Client: The target is coiled-coil domain-containing protein 115, and the sequence here may be only one domain of it. The binder is a nanobody of 126 residues. Residues in both are numbered sequentially along the chain shown.

Target: MAATVEHLDQICTTLDKLTLDALTLMQEEIDLKINAENAMIGGETHLAKTRYILGHNSVSNLQLPTENSPEFNALTVVHTNDDEYGVKQFDLESHKPDNETYLNPSKWFGYLVPHDLQFAQNLYRQALQWLVQAANVQNRLRENCLQIKQLKELKQELSSN

Starting binder: QVQLQESGGGLVQAGGSLRLSCAASGGVFGIYNLAWFRQAPGKAREFAAGISWDGDSTDYEDSVKGRFTISRDNAKNTMYLQMNSLKPEDTAVYYCAAERFKDGYIRPNPEDYDYWGKGTQVTVSS

Predicted structure:
């Protein structure tokens, strides 16, 4: 019937669009991960410079809070929500340090704050932003690929009749 | 990848103002440091202004500092250059450029930029 041919044309057009969207999402995920990687490498380099300048036991696990330390609030948290289609979406919430509620973790390492430690901290924050965006892009890609699969199945059903 | 397109160029009298726009498509705009370069007739392409991926840092070539303002709107995937107090010496083709983030620095060397627009002509008459 004439409506079936028109539906197949619409399905093929939608599949073409979804396929182009999938390729775009793949590139966006790669780009975000590369940027996050570059920021993390920079952060690691600045941490290594800080340890070299300050000496043997500086910026180490020994300076981290323990069960016996005062409680503290996280500066950065990730919230998980569903969008209008039920796909997981992650939102990064960041707080600025204020010496009261949100203490700067760099102060765990003492008398510092060398420029390299501050720069490392900023680079890791940048990496977190891009990684959260990358996770959201990956979830959109998974949903897009599911839609492609479903439409290919429908196309086969309509073509077989 | 990201594709860049400038607009807003034209002819203006000395002392006047123009606002250039650079619209981006085809990629993740928020991962790029962006810059405006300009090329006067017979001269090399030179840095005019740059802005970091998040908009928190800007840098300007000395001859435009105080007269030009770079900004970006990541929601609209657009960078802007507000040019005030224009001089005949500002006559050039203006290019927008994008550099994938490597560290936190805005770079003035055109060889560091991965993507370029086609340019828009700005002509300042006396």
């Amino acid at each position: 019937m004439a409506a079936t041919v028109e539906h197949l044309d619409q399905i093929c057009t939608t599949l073409d669009k979804l396929t182009l969207d999938a390729l775009t999402l793949m590139q966006e995920e790669i780009d975000l991960k590369i940027n996050a990687e570059n920021a993390m490498i920079g952060g690691e380099t600045h941490l290594a410079k800080t340890r070299y300048i300050l000496g043997h036991n500086s910026v180490s696990n020994l300076q981290l809070p323990t069960e016996n330390s005062p409680e503290f609030n996280a500066l950065t948290v990730v919230h998980t929500n569903d969008d209008e289609y039920g796909v997981k979406q992650f939102d990064l919430e960041s707080h600025k340090p204020d010496n009261e509620t949100y203490l700067n973790p760099s102060k765990w390492f003492g008398y510092l704050v060398p420029h390299d430690l501050q720069f490392a901290q900023n680079l890791y924050r940048q990496a977190l932003q891009w990684l959260v965006q990358a996770a959201n892009v990956q979830n959109r890609l998974r949903e897009n690929c599911l839609q492609i699969k479903q439409l290919k199945e429908l196309k086969q059903e309509l073509s077989s009749n | 990848q990201v594709q860049l397109q400038e607009s807003g160029g034209g002819l203006v009298q000395a002392g006047g103002s123009l606002r250039l726009s650079c619209a981006a498509s085809g990629g993740v705009f928020g991962i790029y440091n962006l810059a405006w370069f300009r090329q006067a007739p017979g001269k090399a392409r030179e840095f005019a202004a740059g802005i970091s991926w998040d908009g928190d840092s800007t840098d300007y070539e000395d001859s435009v500092k105080g007269r030009f303002t770079i900004s970006r709107d990541n929601a609209k995937n657009t960078m802007y250059l507000q040019m005030n107090s224009l001089k005949p010496e500002d006559t050039a083709v203006y290019y927008c450029a994008a550099e994938r983030f490597k560290d936190g620095y805005i770079r003035p060397n055109p060889e560091d930029y991965d993507y370029w627009g086609k340019g828009t002509q700005v002509t300042v008459s006396s």

What does the site look like?

Consultant: It is mostly a helical surface. Acidic E28 and D31 lie near nonpolar L32 and I34, polar N35, N38, Q126 and Q133 surround the broad ring of W130, and F119 and L123 add a greasy patch. No laboratory measurements stand behind what follows: the structures and the effects on binding are all computed predictions.

Client: And how does the starting binder sit there?

Consultant: In the model, CDR1 places V28 on the target's E28 and L32, and I31 on D31, N35 and W130. CDR2 lays W53 on Q126 and W130. In CDR3, R100 forms a salt bridge with D31, F101 packs against A39, L123, Q126 and W130, and Y105 covers F119. This is the first baseline.

Client: Take a variant with two substitutions, G30T in CDR1 and D56E in CDR2. G30 only grazes the target's W130, and D56 has no steady contact. Should I expect the pair to leave binding to the target intact, or change it?

Consultant: Change it, for the better, by prediction; T30 and E56 join the baseline. T30 gains a backbone hydrogen bond to W130 and another hydrogen bond to Q133, while I31 loses its packing on W130. E56 still touches nothing steadily. Threonine's hydroxyl can hydrogen-bond where glycine has no side chain, which may help, but the two substitutions are not separated.

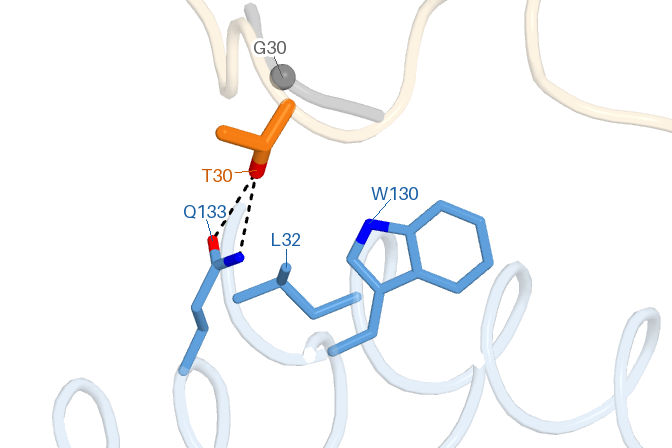
G30T in close-up, with the old side chain gray, the new one orange and target residues L32, W130 and Q133 blue. The close-ups each come from a single predicted structure, whose polar contacts are dashed; the discussion ignores those that don't recur across predictions.

Client: Now K102P in CDR3. K102 makes no steady contact. In what direction, if any, would it move binding to the target?

Consultant: Upward, according to the model, and P102 is carried forward. Its backbone hydrogen-bonds to Q126 and its ring packs on W130. I31 regains W130 but gives up D31 and L32, while F101 leaves W130 and picks up I34 and N38. A likely reason is that a compact nonpolar ring suits W130 better than a charged chain does.

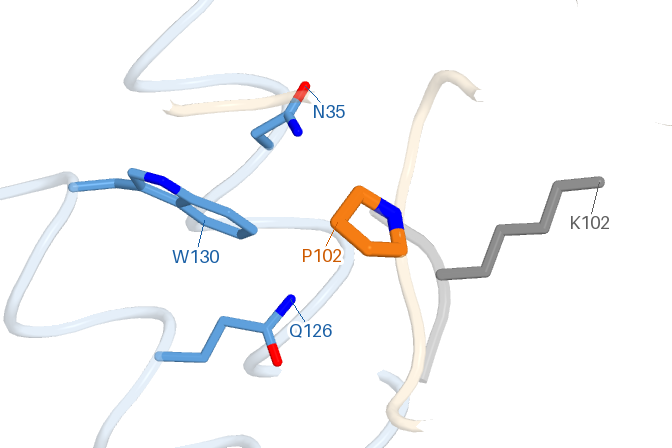
K102P, with the old binder laid onto the new pose, near target residues N35, Q126 and W130.

Client: R100 in CDR3 now makes only slight contact with the target's D31. What does R100Y do to the binder's affinity for the target?

Consultant: Lowers it, and by a large predicted margin, so R100 stays. The variant has no reliably modelled pose, so its new contacts can't be described. Tyrosine lacks the positive charge that arginine offers to acidic D31, which is the probable problem.

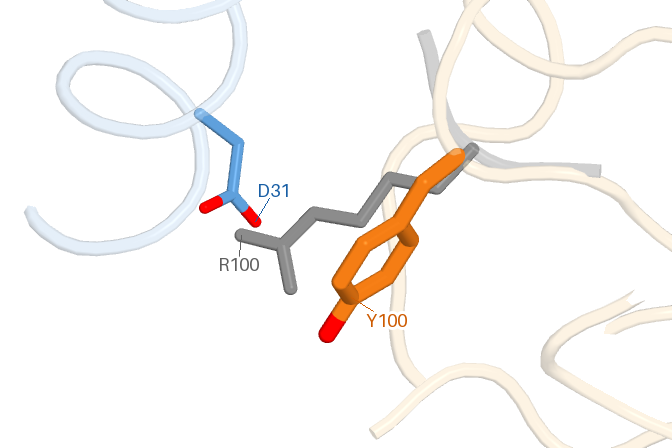
R100Y, with the variant laid onto the earlier design's pose, near target residue D31.

Client: G104, also in CDR3, has no steady contact. Would swapping the baseline for the G104I variant improve our hit against the target?

Consultant: No, it's a lateral change in the predictions, and the baseline keeps G104. I104 does pack on F119 and L123, as a nonpolar side chain might, but P102 loses its backbone hydrogen bond to Q126. The gain and the loss may roughly cancel.

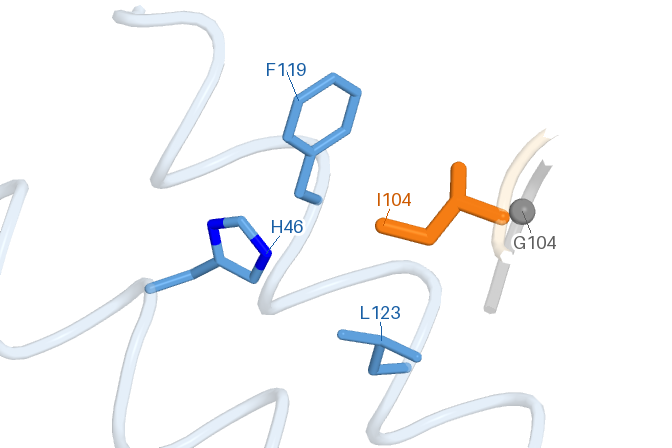
G104I in close-up, with target residues H46, F119 and L123.

Client: Suppose D103N accompanies G104I. D103 lightly touches F119 and L123, and G104 is still free of steady contact. Does the pair leave predicted binding intact, or change it?

Consultant: Change it, for the worse, so neither is kept. I104 again packs on F119 and L123, P102 again loses its bond to Q126, and N103 makes only a light contact with Q126. Since G104I alone is predicted to be neutral, the added D103N looks like the cost on this baseline. The contacts don't show why.

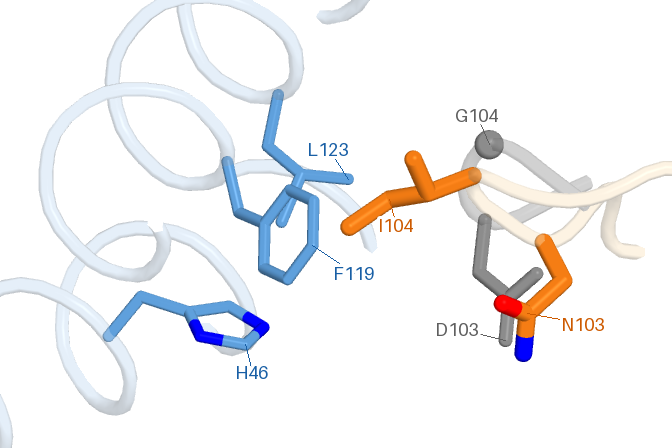
G104I and D103N in close-up, with target residues H46, F119 and L123.

Client: Next, three substitutions: G27K in CDR1, with F101R and P102R in CDR3. G27 has no steady contact, F101 packs on I34, N35 and N38, and P102 holds Q126 and W130. Which way does binding go, if it moves?

Consultant: Downward, and far, in the computed ranking; the baseline is unchanged. No dependable pose emerges. The variant adds three positive charges, two of them replacing nonpolar side chains that pack on the target, which probably hurts. How the damage divides among the three is unknown.

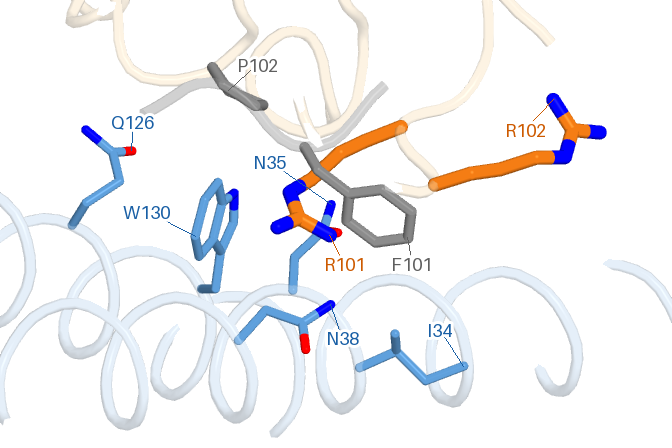
F101R and P102R in close-up, with target residues I34, N35, N38, Q126 and W130.

Client: Then something milder: F101L, which trades the ring on I34, N35 and N38 for a smaller nonpolar side chain. What does it do to affinity?

Consultant: It lowers it, plainly though not drastically, in the predictions, so F101 remains. L101 packs on the same three target residues, and I31 even gains L32. P102 loses its bond to Q126, but that also happens with the neutral G104I, so the contacts don't clearly explain the drop.

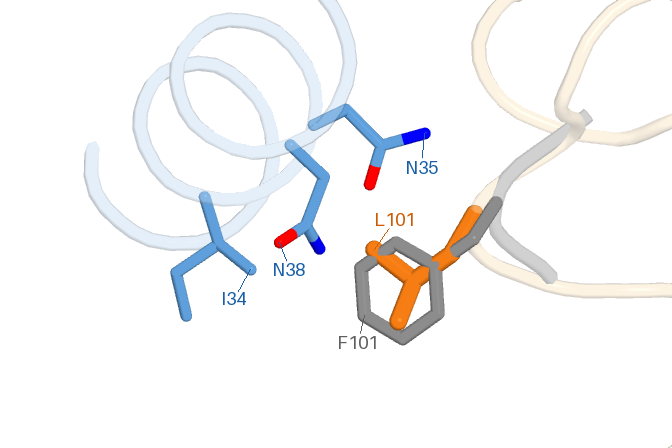
F101L in close-up, with target residues I34, N35 and N38.

Client: What about F101L together with G104I? F101 has its packing on I34, N35 and N38, and G104 has nothing steady. Would this variant be an improvement on the baseline?

Consultant: No, a severe setback by prediction, and neither is adopted. L101 now only brushes N38, I104 reaches F119 but not L123, and P102 again loses Q126. Thinner packing fits the result, which is worse than either substitution gives alone, so their effects don't simply add.

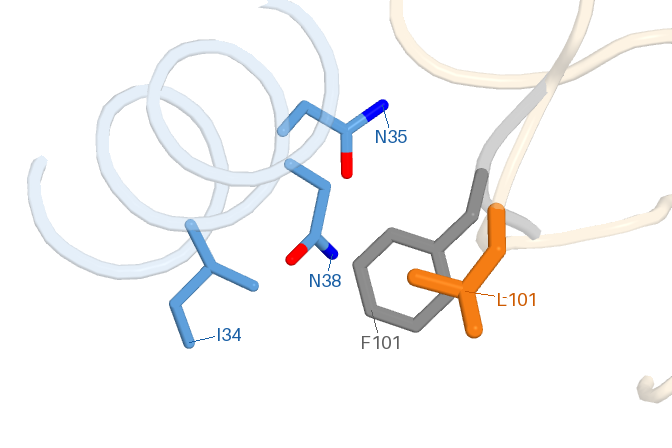
F101L, from the variant that also carries G104I, with target residues I34, N35 and N38.

Client: Consider V28L in CDR1 with R100D in CDR3. V28 packs on the target's E28 and L32, and R100 lightly touches D31. Is binding left intact or changed?

Consultant: Changed, much for the worse, in the modelled outcome, so V28 and R100 stay. The pose is too uncertain to read contacts from. R100D would swap a positive charge for a negative one near acidic D31, a plausible source of repulsion, though V28L may contribute too.

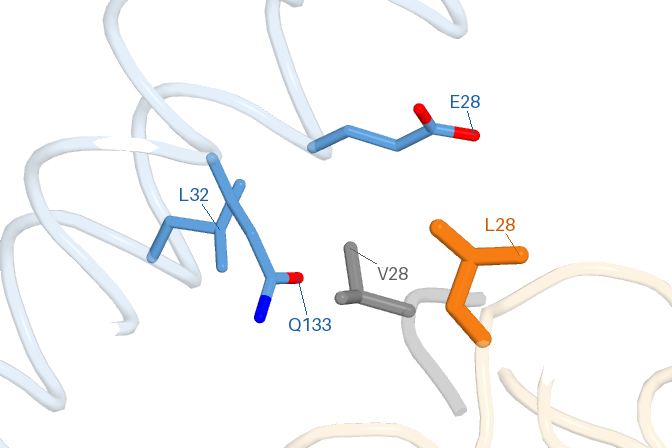
V28L, with the variant laid onto the earlier design's pose, near target residues E28, L32 and Q133.

Client: R100H and F101Q make another CDR3 pair. R100 still has that slight contact with D31, and F101 packs on I34, N35 and N38. In what direction does the pair move binding?

Consultant: Sharply downward, as predicted, and the baseline stands. Again there is no trustworthy pose. Histidine is less reliably charged than arginine, and glutamine replaces a nonpolar ring with a polar chain. Either could matter, and this variant can't tell them apart.

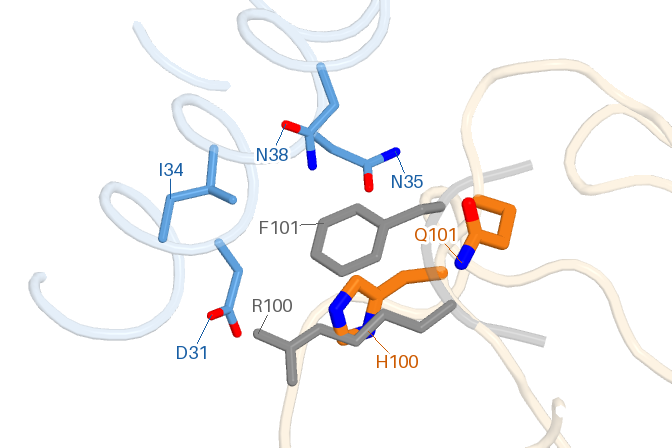
R100H and F101Q in close-up, with target residues D31, I34, N35 and N38.

Client: Now V28P, F101L and Y105D at once. V28 packs on E28 and L32, F101 on I34, N35 and N38, and Y105 on F119. What happens to affinity?

Consultant: It is predicted to fall a long way, so none of the three is carried forward. The variant's binding pose can't be placed with confidence. Y105D puts a charge where an aromatic ring covers F119, which likely hurts, but its share can't be isolated.

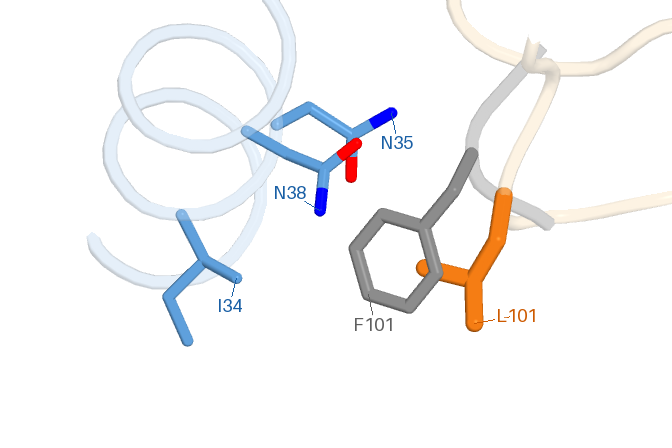
F101L, with the variant laid onto the earlier design's pose, near target residues I34, N35 and N38.

Client: Another triple: V28A, T30M and F101Y. V28 packs on E28 and L32. T30 bonds to W130 through its backbone, and it hydrogen-bonds to and packs on Q133. F101 covers I34, N35 and N38. Is this variant a better hit than the baseline?

Consultant: No, the predictions call it a lateral move, and the baseline is kept. A28 holds E28 and L32 and adds a backbone hydrogen bond to D31. M30 loses both of threonine's hydrogen bonds but packs on L32 and Q133. Y101 keeps N35 and N38 without I34, and I31 gains L32. The gains and losses may offset each other.

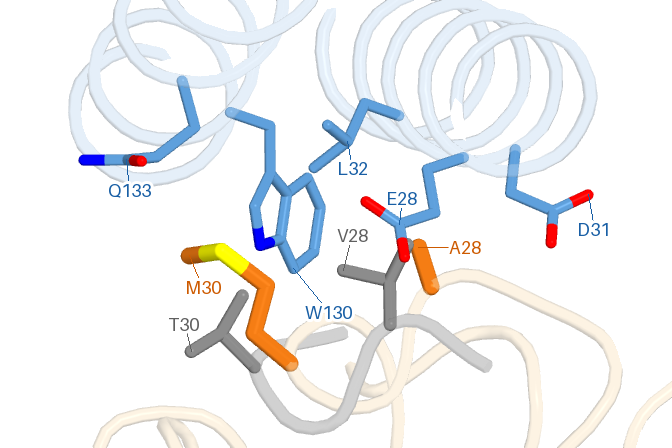
V28A and T30M in close-up, with target residues E28, D31, L32, W130 and Q133.

Client: In CDR3, try E99K with D103N. E99 makes no steady contact, and D103 only skims F119 and L123. Intact, or changed?

Consultant: Changed, and much for the worse, by prediction; both old residues stay. K99 still has no steady contact, and N103 just grazes L123. Elsewhere, I31 loses W130 and P102 loses its bond to Q126. Those losses fit a decline, but they don't explain its size or say which substitution is responsible.

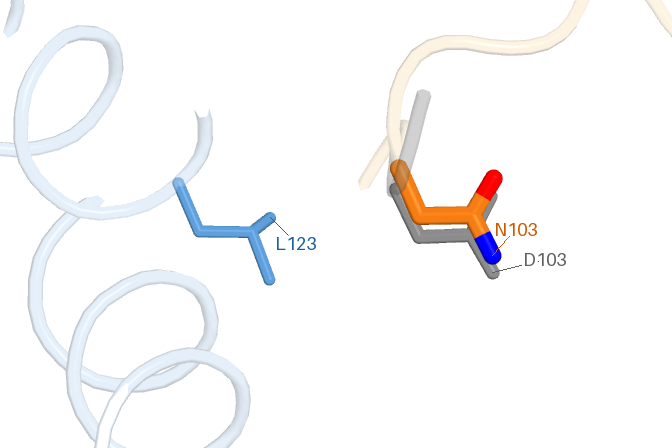
D103N in close-up, with target residue L123.

Client: G27R in CDR1 with F101E in CDR3: G27 contacts nothing steadily, and F101 packs on I34, N35 and N38. Which way would binding move?

Consultant: Strongly downward in the model, leaving the baseline as it is. No pose is reliable enough to describe. Glutamate would bring a charge to a spot where a nonpolar ring packs beside I34, a likely penalty, though G27R is not ruled out as a cause.

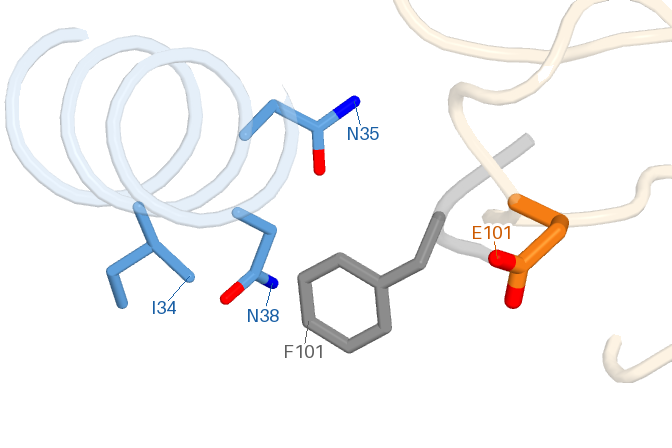
F101E in close-up, with target residues I34, N35 and N38.

Client: Back to a single substitution, P102V. P102 bonds to Q126 through its backbone and packs on W130. What does valine do to affinity?

Consultant: Lowers it greatly, by prediction, so P102 is retained. V102 has no steady contact. F101 shifts onto W130 and loses I34, N35 and N38, while I31 gains D31. Valine is nonpolar too, so greasiness alone is evidently not enough; proline's rigid ring may be what matters.

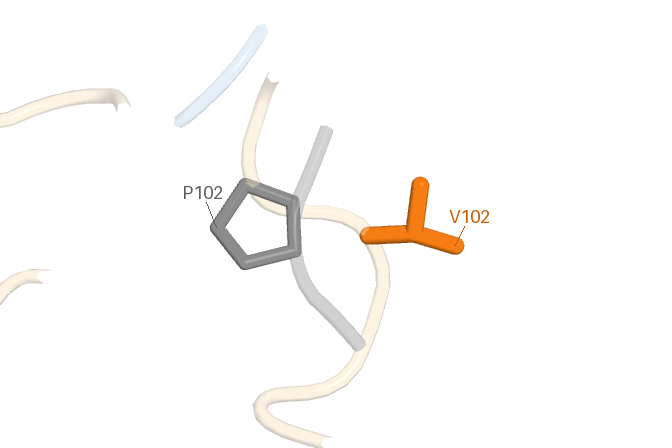
P102V, with the old binder laid onto the new pose and no target residue close enough to be drawn.

Client: Combine F101L, D103N and G104I. F101 packs on I34, N35 and N38, D103 lightly touches F119 and L123, and G104 has no steady contact. Would swapping the baseline for this variant improve our hit?

Consultant: Yes, a plain improvement in the predictions, and all three are carried forward. L101 now packs on W130 and makes a backbone hydrogen bond to N35. N103's backbone bonds to Q126, replacing the bond P102 gives up. I104 packs on F119, N122 and L123. R100 packs on D31, and P102 adds N38 and A39, while W53 loses W130. No subset tried earlier is predicted to help, so the benefit seems to belong to the combination.

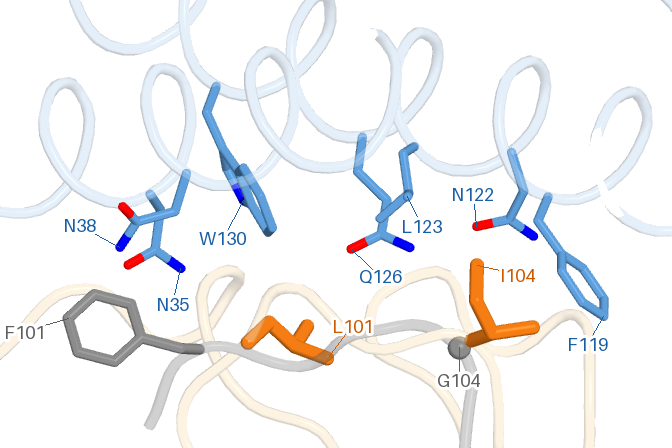
F101L and G104I in close-up, with target residues N35, N38, F119, N122, L123, Q126 and W130.

Client: On this new baseline, R100 packs on D31, forms a salt bridge with it, hydrogen-bonds to its backbone, and also hydrogen-bonds to N35. Does R100K leave that binding intact?

Consultant: No, it is expected to change for the worse, so arginine stays. K100 only brushes N35, and the contacts with D31 are gone. Lysine keeps the positive charge, so charge alone appears insufficient; arginine's larger head can form more hydrogen bonds at once.

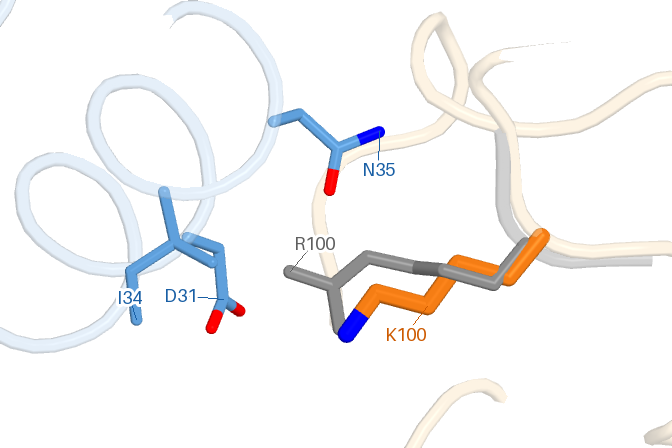
R100K in close-up, with target residues D31, I34 and N35.

Client: And T30F in CDR1 with W53L in CDR2? T30 bonds to W130 through its backbone and both bonds to and packs on Q133, while W53 packs on Q126 and Q129. In what direction does binding go?

Consultant: Far downward, by prediction, and the baseline holds. The pose is not dependable. Phenylalanine lacks threonine's hydroxyl, and leucine offers less surface than tryptophan, so either change could cost contacts. The pair leaves their shares unresolved.

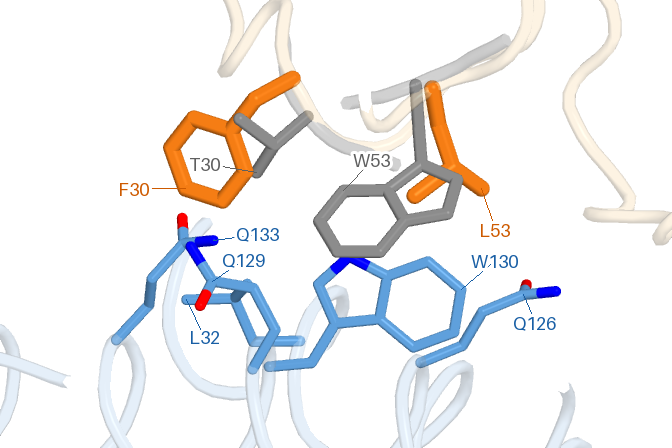
T30F and W53L, with the variant laid onto the earlier design's pose, near target residues L32, Q126, Q129, W130 and Q133.

Client: So which design is the overall best?

Consultant: The one combining G30T, D56E, K102P, F101L, D103N and G104I. It is predicted to bind far better than the starting binder, with moderate confidence in its interface. In that model, E56 also forms a salt bridge with the target's K96.

Best design: QVQLQESGGGLVQAGGSLRLSCAASGGVFTIYNLAWFRQAPGKAREFAAGISWDGESTDYEDSVKGRFTISRDNAKNTMYLQMNSLKPEDTAVYYCAAERLPNIYIRPNPEDYDYWGKGTQVTVSS

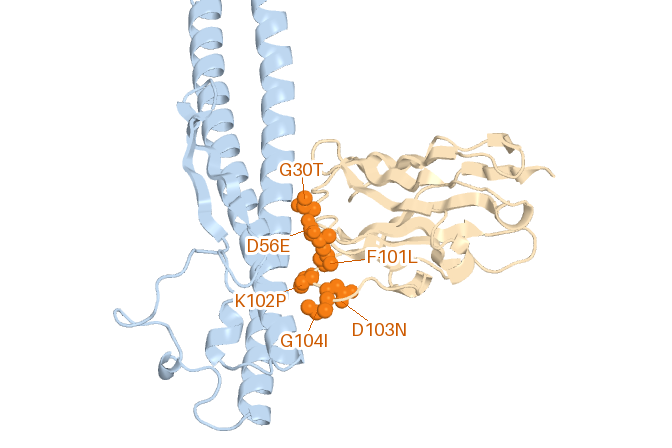
The whole complex, with the target pale blue, the binder pale orange and the side chains that differ from the start as orange spheres.

Client: What does this target want from a binder?

Consultant: The clearest preference is arginine at 100, facing D31 and N35. Tyrosine and lysine each do worse alone, and aspartate and histidine appear only in variants that fall far. Proline at 102 is next: it helps in place of lysine, and valine is much worse.

Position 101 favors a nonpolar side chain, but its neighbors decide which. Leucine pays off only alongside N103 and I104, and tyrosine is tolerated in one mixed variant. Arginine, glutamine and glutamate all appear in variants that drop sharply, though never alone. I104 suits the greasy patch of F119 and L123, yet on its own it is neutral.

Around these, the predictions favor keeping a small nonpolar residue at 28, threonine at 30, isoleucine at 31, tryptophan at 53, glutamate at 56 and tyrosine at 105. The support there is weaker, because I31 is never varied and the others change only in company.

What to avoid is losing the positive charge opposite D31, or putting charge where nonpolar side chains pack. Be wary, too, of judging CDR3 substitutions one at a time: here, three that don't help in smaller sets are predicted to work together.